The target is the molecular chaperone Tir from Verrucomicrobiota, and the chain considered here may be one domain of it. Its binding site combines hydrophobic side chains from strands and a helix with exposed backbone and several acidic loop residues.

The target sequence is: METLKQYLATLKNTLGLDKLELNDDNQTYLLFDDIILVQITYKDDDSVELLAKLGVVDADNEALYQRIMEANLFWNGTEGAILSMDPVSQSIELVRRELMPDIPDYKFFEKRIESFVNVAEHWIKTIAEESGSEANAAVGMQI

The starting binder is a 113-residue nanobody: EVQLVESGGGVVQPGGSLRLSCVASRIIVRRHPMAWYRQTPGNQRDWLATIRPDGSINYADSVKGRFTVSRDNAKNTVYLQMNSLRPEDTALYYCRDLLWGYWGQGTLVTVSS

Numbering is sequential along each chain and follows no antibody scheme. All structures and binding effects described here are computed predictions rather than measurements.

In the starting model, binder CDR3 residues L98 and L99 form main-chain hydrogen bonds with target V56 and G55. The L99 side chain rests against target I35, L54 and I124, and its neighbour W100 against target L31, I35, L37 and K53. CDR1 meets the target loop at D33 and D34. Each mutant is built from and compared with the working design, the best sequence up to that point.

If Y102→R is made in CDR3, predicted binding is poorer. The tyrosine only grazes target K53, and the mutant cannot be placed reliably on the target. A positive charge beside that lysine may be unfavorable, although this is an inference. Y102 stays.

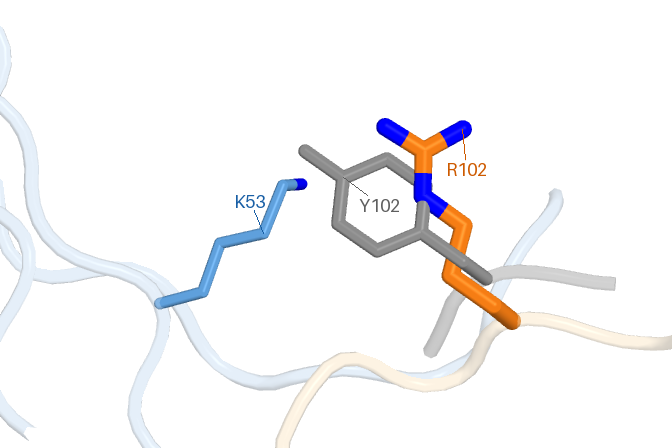
Y102→R beside target K53, with the old side chain in gray, the new one in orange and target residues in blue. Dashes in these pictures mark polar contacts in a single prediction; only those that persist from model to model count as bonds in the text.

For the CDR1 mutant R31→I, the computed effect is inconsequential. The arginine's hydrogen bond to the backbone of target D33 gives way to isoleucine packing against target D34, and the pose shifts. One contact may offset the other, and the mutation is not adopted.

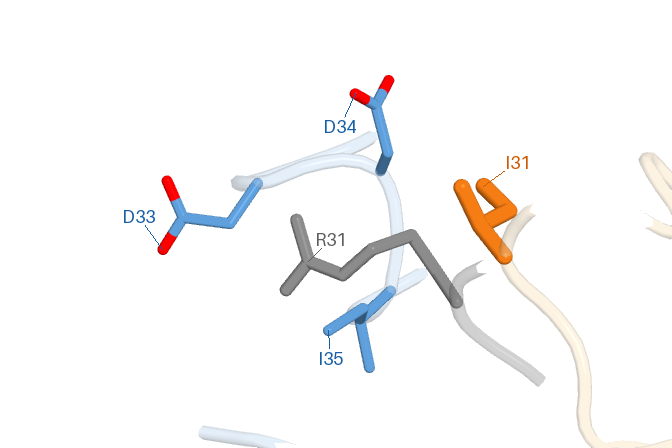
R31→I with target D33, D34 and I35.

By the model's reckoning, the R31→Y mutant is a weaker binder than the working design. No dependable pose shows what replaces the bond to target D33. Since isoleucine is tolerated, the bulky ring is a likelier cause than the lost charge. R31 is retained.

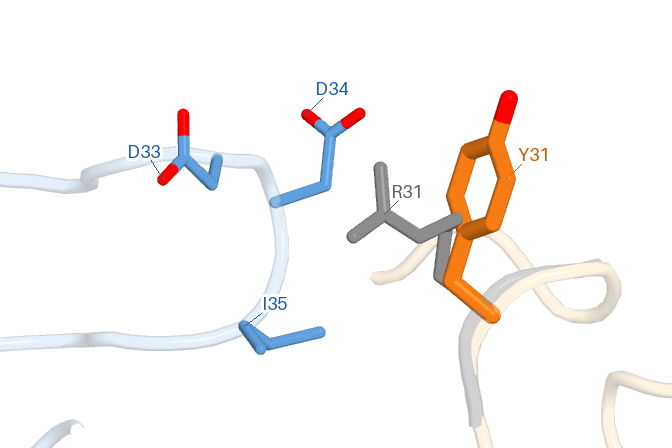
R31→Y laid onto the earlier design's pose, with target D33, D34 and I35.

When N58→R in CDR2 is combined with L99→Y in CDR3, predicted binding goes down. Binder N58 scarcely reaches target A135, whereas L99 occupies a hydrophobic patch that may not accommodate a larger, hydroxyl-bearing ring. The mutant's placement is uncertain and neither mutation can be blamed alone. Both are dropped.

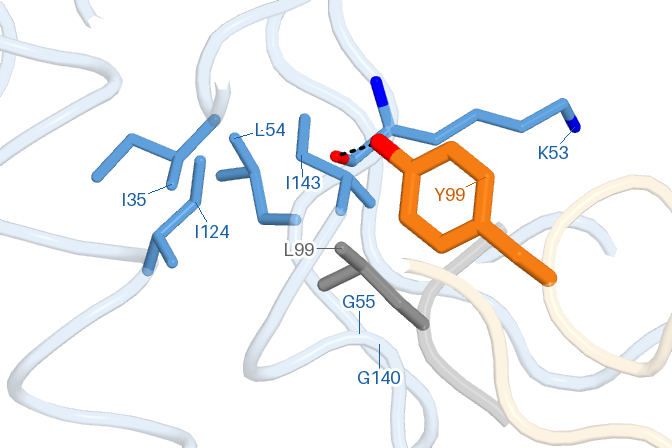
L99→Y among target residues including I35, L54, G55 and I124.

The model estimates that R52→N in CDR2, together with R96→N in CDR3, diminishes binding. Binder R52 only brushes target G132 and S133, but R96 lies against target V56 and hydrogen-bonds to the backbone of target S89. Asparagine may be too short to do the same, though no reliable pose confirms this. The pair is discarded.

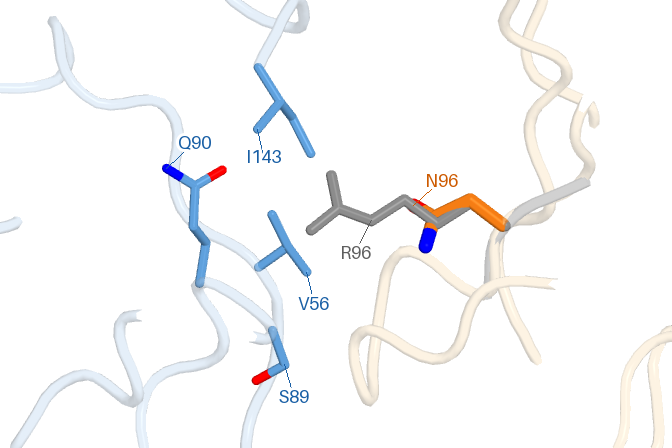
R96→N laid onto the earlier design's pose, with target V56, S89, Q90 and I143.

After L98→K in CDR3, the binder is predicted to hold the target far more tightly than the working design does. Lysine keeps the main-chain bond to target V56, packs against that valine and adds a salt bridge to target E134. Its hydrocarbon stem and charged tip plausibly suit a hydrophobic surface bordered by acids. As the pose shifts, binder framework residues Y37 and R45 also gain contacts with target A137, and Q44 with target N136. This mutant becomes the working design.

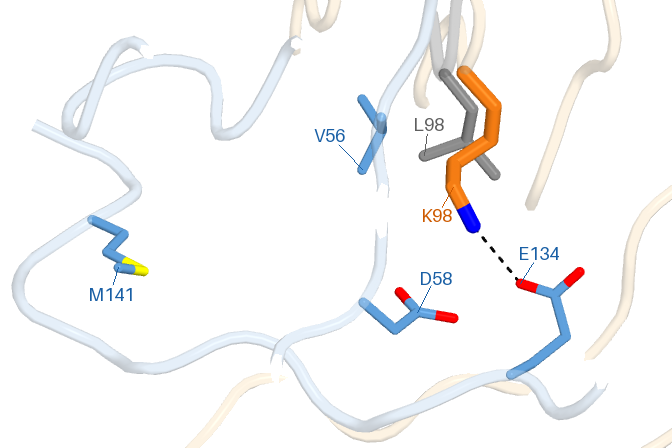
L98→K with target V56, D58, E134 and M141.

If D97→N and L99→F are made in CDR3, binding is expected to be far poorer. Binder D97 has only marginal contact with target V56, while L99 sits against target I35 and I124. Phenylalanine may crowd that patch, or losing the aspartate may disturb the loop, but the mutant has no trustworthy pose to distinguish these. Neither is kept.

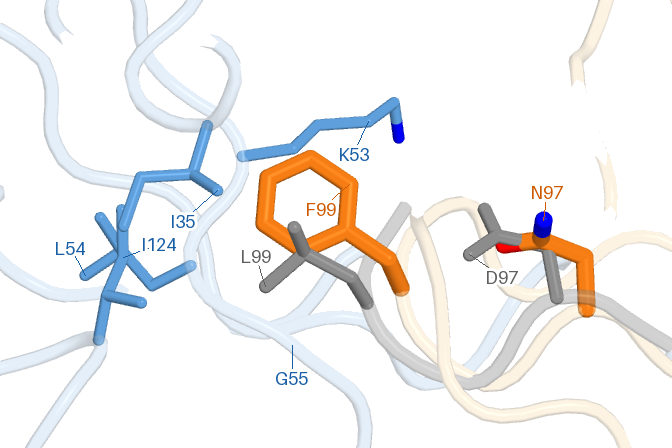
L99→F and D97→N with target I35, K53, L54, G55 and I124.

For L99→S alone, the computed verdict is strongly detrimental. Small, polar serine cannot supply leucine's hydrophobic contact with target I35 and I124, and no clear binding mode emerges. Together with the aromatic mutants, this suggests a need for a medium-sized aliphatic side chain. L99 remains.

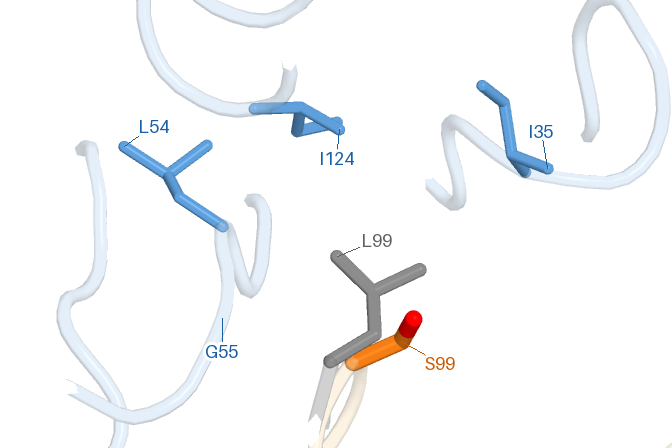
L99→S with target I35, L54, G55 and I124.

The mutant carrying T50→S in CDR2 and W100→L in CDR3 is, by the model's reckoning, a much weaker binder. In the working design, T50 hydrogen-bonds to target E134, while W100 covers a largely hydrophobic surface and bonds to the backbone of target I35. Serine retains a hydroxyl, but leucine lacks both the indole's breadth and its hydrogen-bond donor. The tryptophan is thus the likelier loss, though its effect is not isolated and the pose is unresolved. Both mutations are rejected.

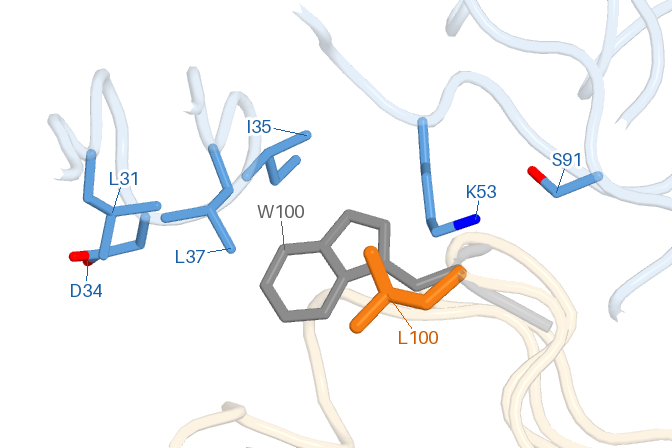
W100→L among target residues including L31, I35, L37 and K53.

When G101→Y is made in CDR3, predicted binding falls sharply. Glycine makes little contact with target V56 and S89, and the mutant cannot be positioned with confidence. There may be no room for a ring, or the loop may need glycine's backbone freedom. G101 is kept.

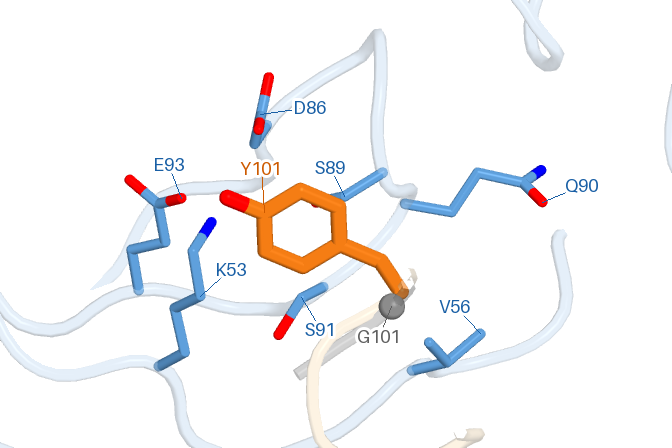
G101→Y laid onto the earlier design's pose, with target residues including K53, V56 and S89.

The model estimates that I28→F in CDR1, with R96→Y in CDR3, greatly diminishes binding. Binder I28 normally rests on target D34, and R96 spans target V56 and S89. Either ring might fit poorly, but without a credible pose the cause remains open. The working design is unchanged.

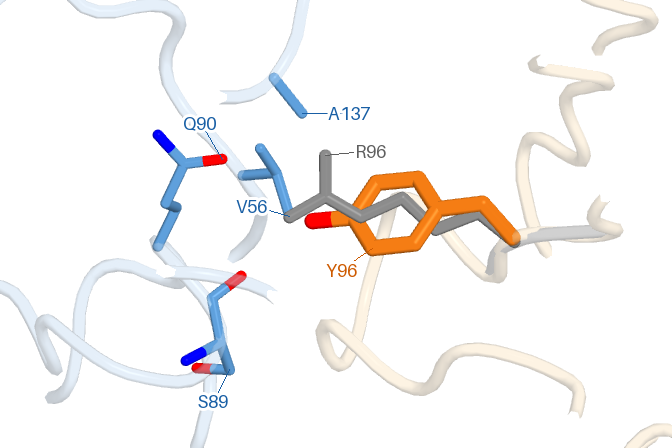
R96→Y laid onto the earlier design's pose, with target V56, S89, Q90 and A137.

After V29→I in CDR1 and K98→L in CDR3, the binder is expected to hold on more loosely. Position 29 has no consistent target contact in either form. Leucine preserves the contacts with target V56 but loses the salt bridge to target E134. The pose shifts and the framework contacts gained with lysine disappear, while binder R30 and R31 gain contacts with target D34 and I35, respectively. The result supports the value of K98, and neither mutation is carried forward.

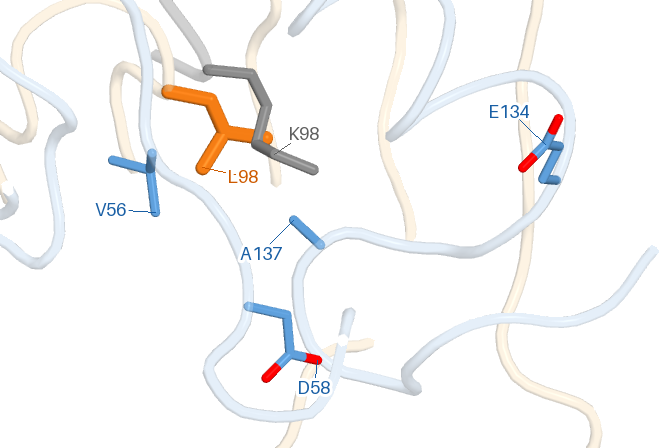
K98→L with target V56, D58, E134 and A137.

If W100→F and Y102→P are made in CDR3, modelled binding is far poorer. Phenylalanine is aromatic but cannot reproduce the indole's hydrogen bond to target I35. Proline replaces a residue that only skims target K53, yet it could distort the loop. The mutant has no settled pose, the two effects cannot be separated, and both are set aside.

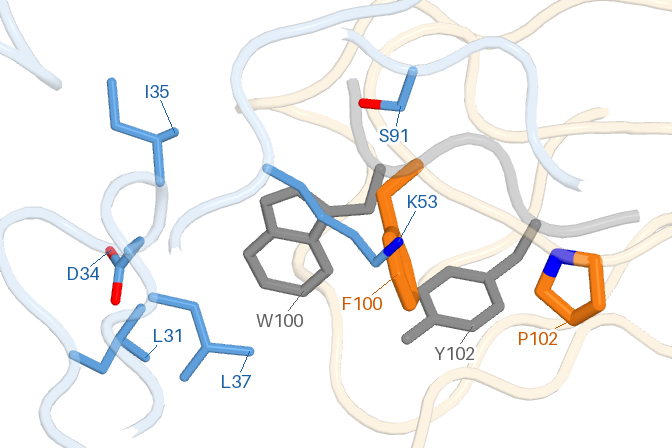
W100→F and Y102→P laid onto the earlier design's pose, with target residues including L31, I35, L37 and K53.

For R31→M in CDR1, the computed verdict is detrimental. Methionine touches target I35 in place of arginine's hydrogen bond to target D33 and packing against target D34. That exchange appears unfavorable here, although the contacts do not explain why isoleucine was tolerated earlier. Arginine stays.

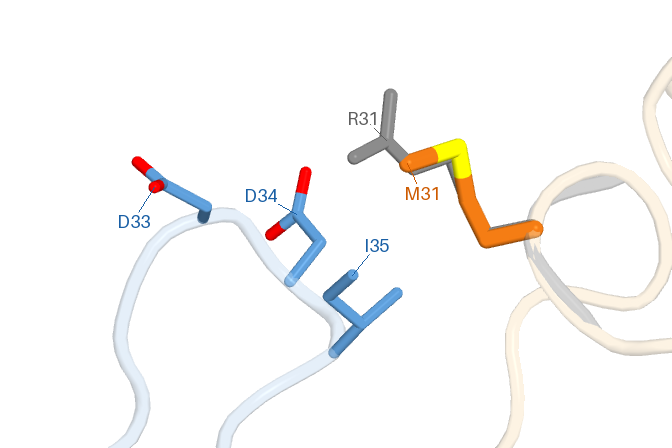
R31→M with target D33, D34 and I35.

With R31→V in CDR1 and R96→F in CDR3, the mutant is by the model's reckoning about as good a binder as the working design. Valine meets target I35 and phenylalanine maintains packing against target V56, but the hydrogen bonds to target D33 and S89 are lost. The shifted pose trades contacts at target N136 and A137 for others at A128 and S133, which may compensate. Neither arginine seems indispensable, but the pair is not adopted.

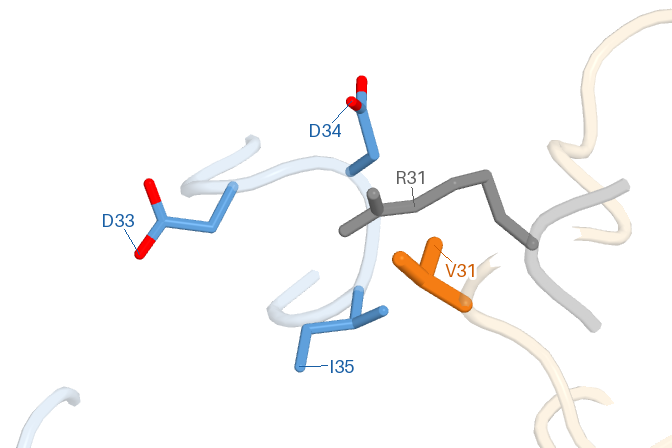
R31→V with target D33, D34 and I35.

When R30→S and H32→R are made in CDR1, predicted binding goes up. Position 30 has no stable target contact before or after, and R32 keeps histidine's hydrogen bond to the backbone of target D34. The gain may therefore arise from the altered pose, in which binder R31 and K98 form salt bridges with target D34 and D58, respectively, and binder P33 meets target A128. Framework contacts of Y37, Q44 and R45 are lost. Both mutations enter the working design, with neither credited separately.

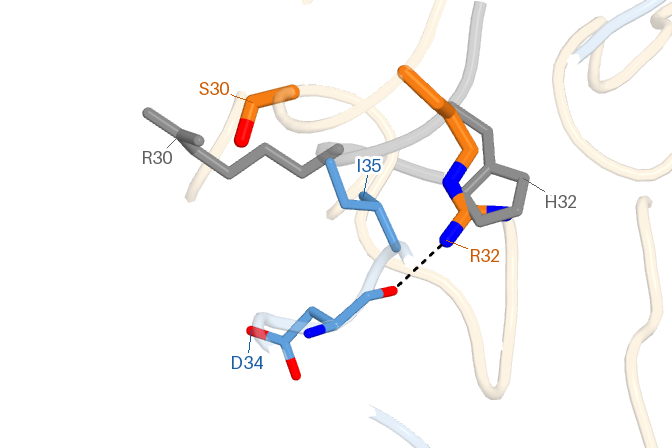
H32→R and R30→S with target D34 and I35.

The model estimates that I57→P and N58→H in CDR2 together boost binding. Position 57 makes no lasting target contact in either form, while histidine packs against target G132, replacing asparagine's hydrogen bond to its backbone. Binder P33 and T50 gain packing against target S131, and binder W47 against target G132. Proline may stiffen CDR2 while the flat imidazole settles against glycine, but their contributions are not isolated. Both are kept.

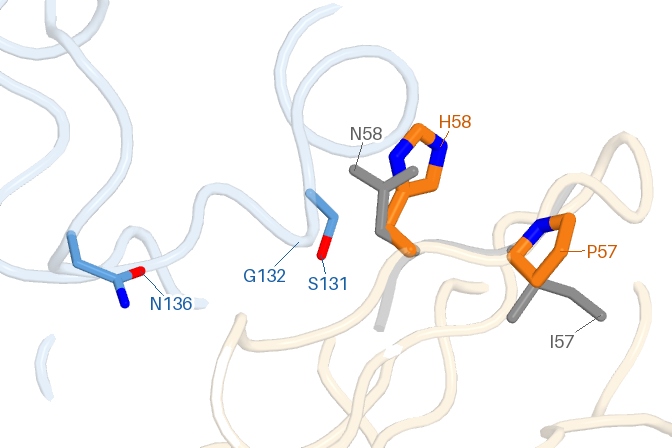
N58→H and I57→P with target S131, G132 and N136.

The best design overall carries R30→S, H32→R, I57→P, N58→H and L98→K. It is predicted to bind far better than the starting nanobody, with a confidently modelled interface.

Its sequence is: EVQLVESGGGVVQPGGSLRLSCVASRIIVSRRPMAWYRQTPGNQRDWLATIRPDGSPHYADSVKGRFTVSRDNAKNTVYLQMNSLRPEDTALYYCRDKLWGYWGQGTLVTVSS

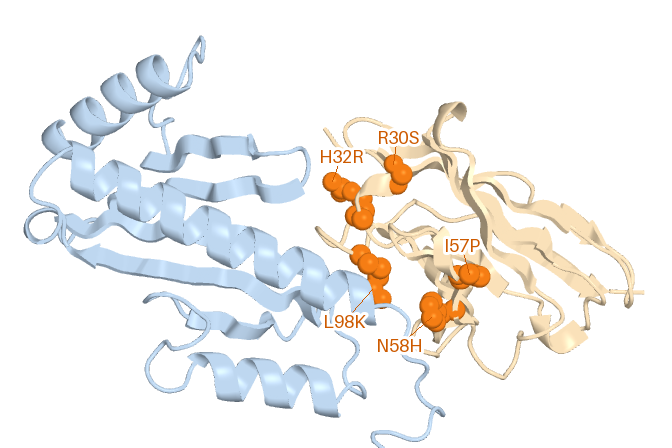
The final complex, with the target in pale blue, the binder in pale orange and side chains that differ from the start as orange spheres.

For this target, the predictions favor a CDR3 that pairs its backbone with target G55 and V56 and covers the adjacent hydrophobic surface. In the binder, that means leucine at 99, tryptophan at 100 and glycine at 101, with lysine at 98 reaching a nearby acidic residue. They also favor arginines at binder positions 31 and 32 facing target D33 and D34, and a CDR2 bearing P57 and H58 that lies close to target residues 128 to 132, although the changes at 32, 57 and 58 are supported only by paired mutations. They disfavor serine at 99, tyrosine at 101, arginine at 102, and tyrosine or methionine at 31. Less directly, they argue against aromatic residues at 99 and smaller replacements for W100.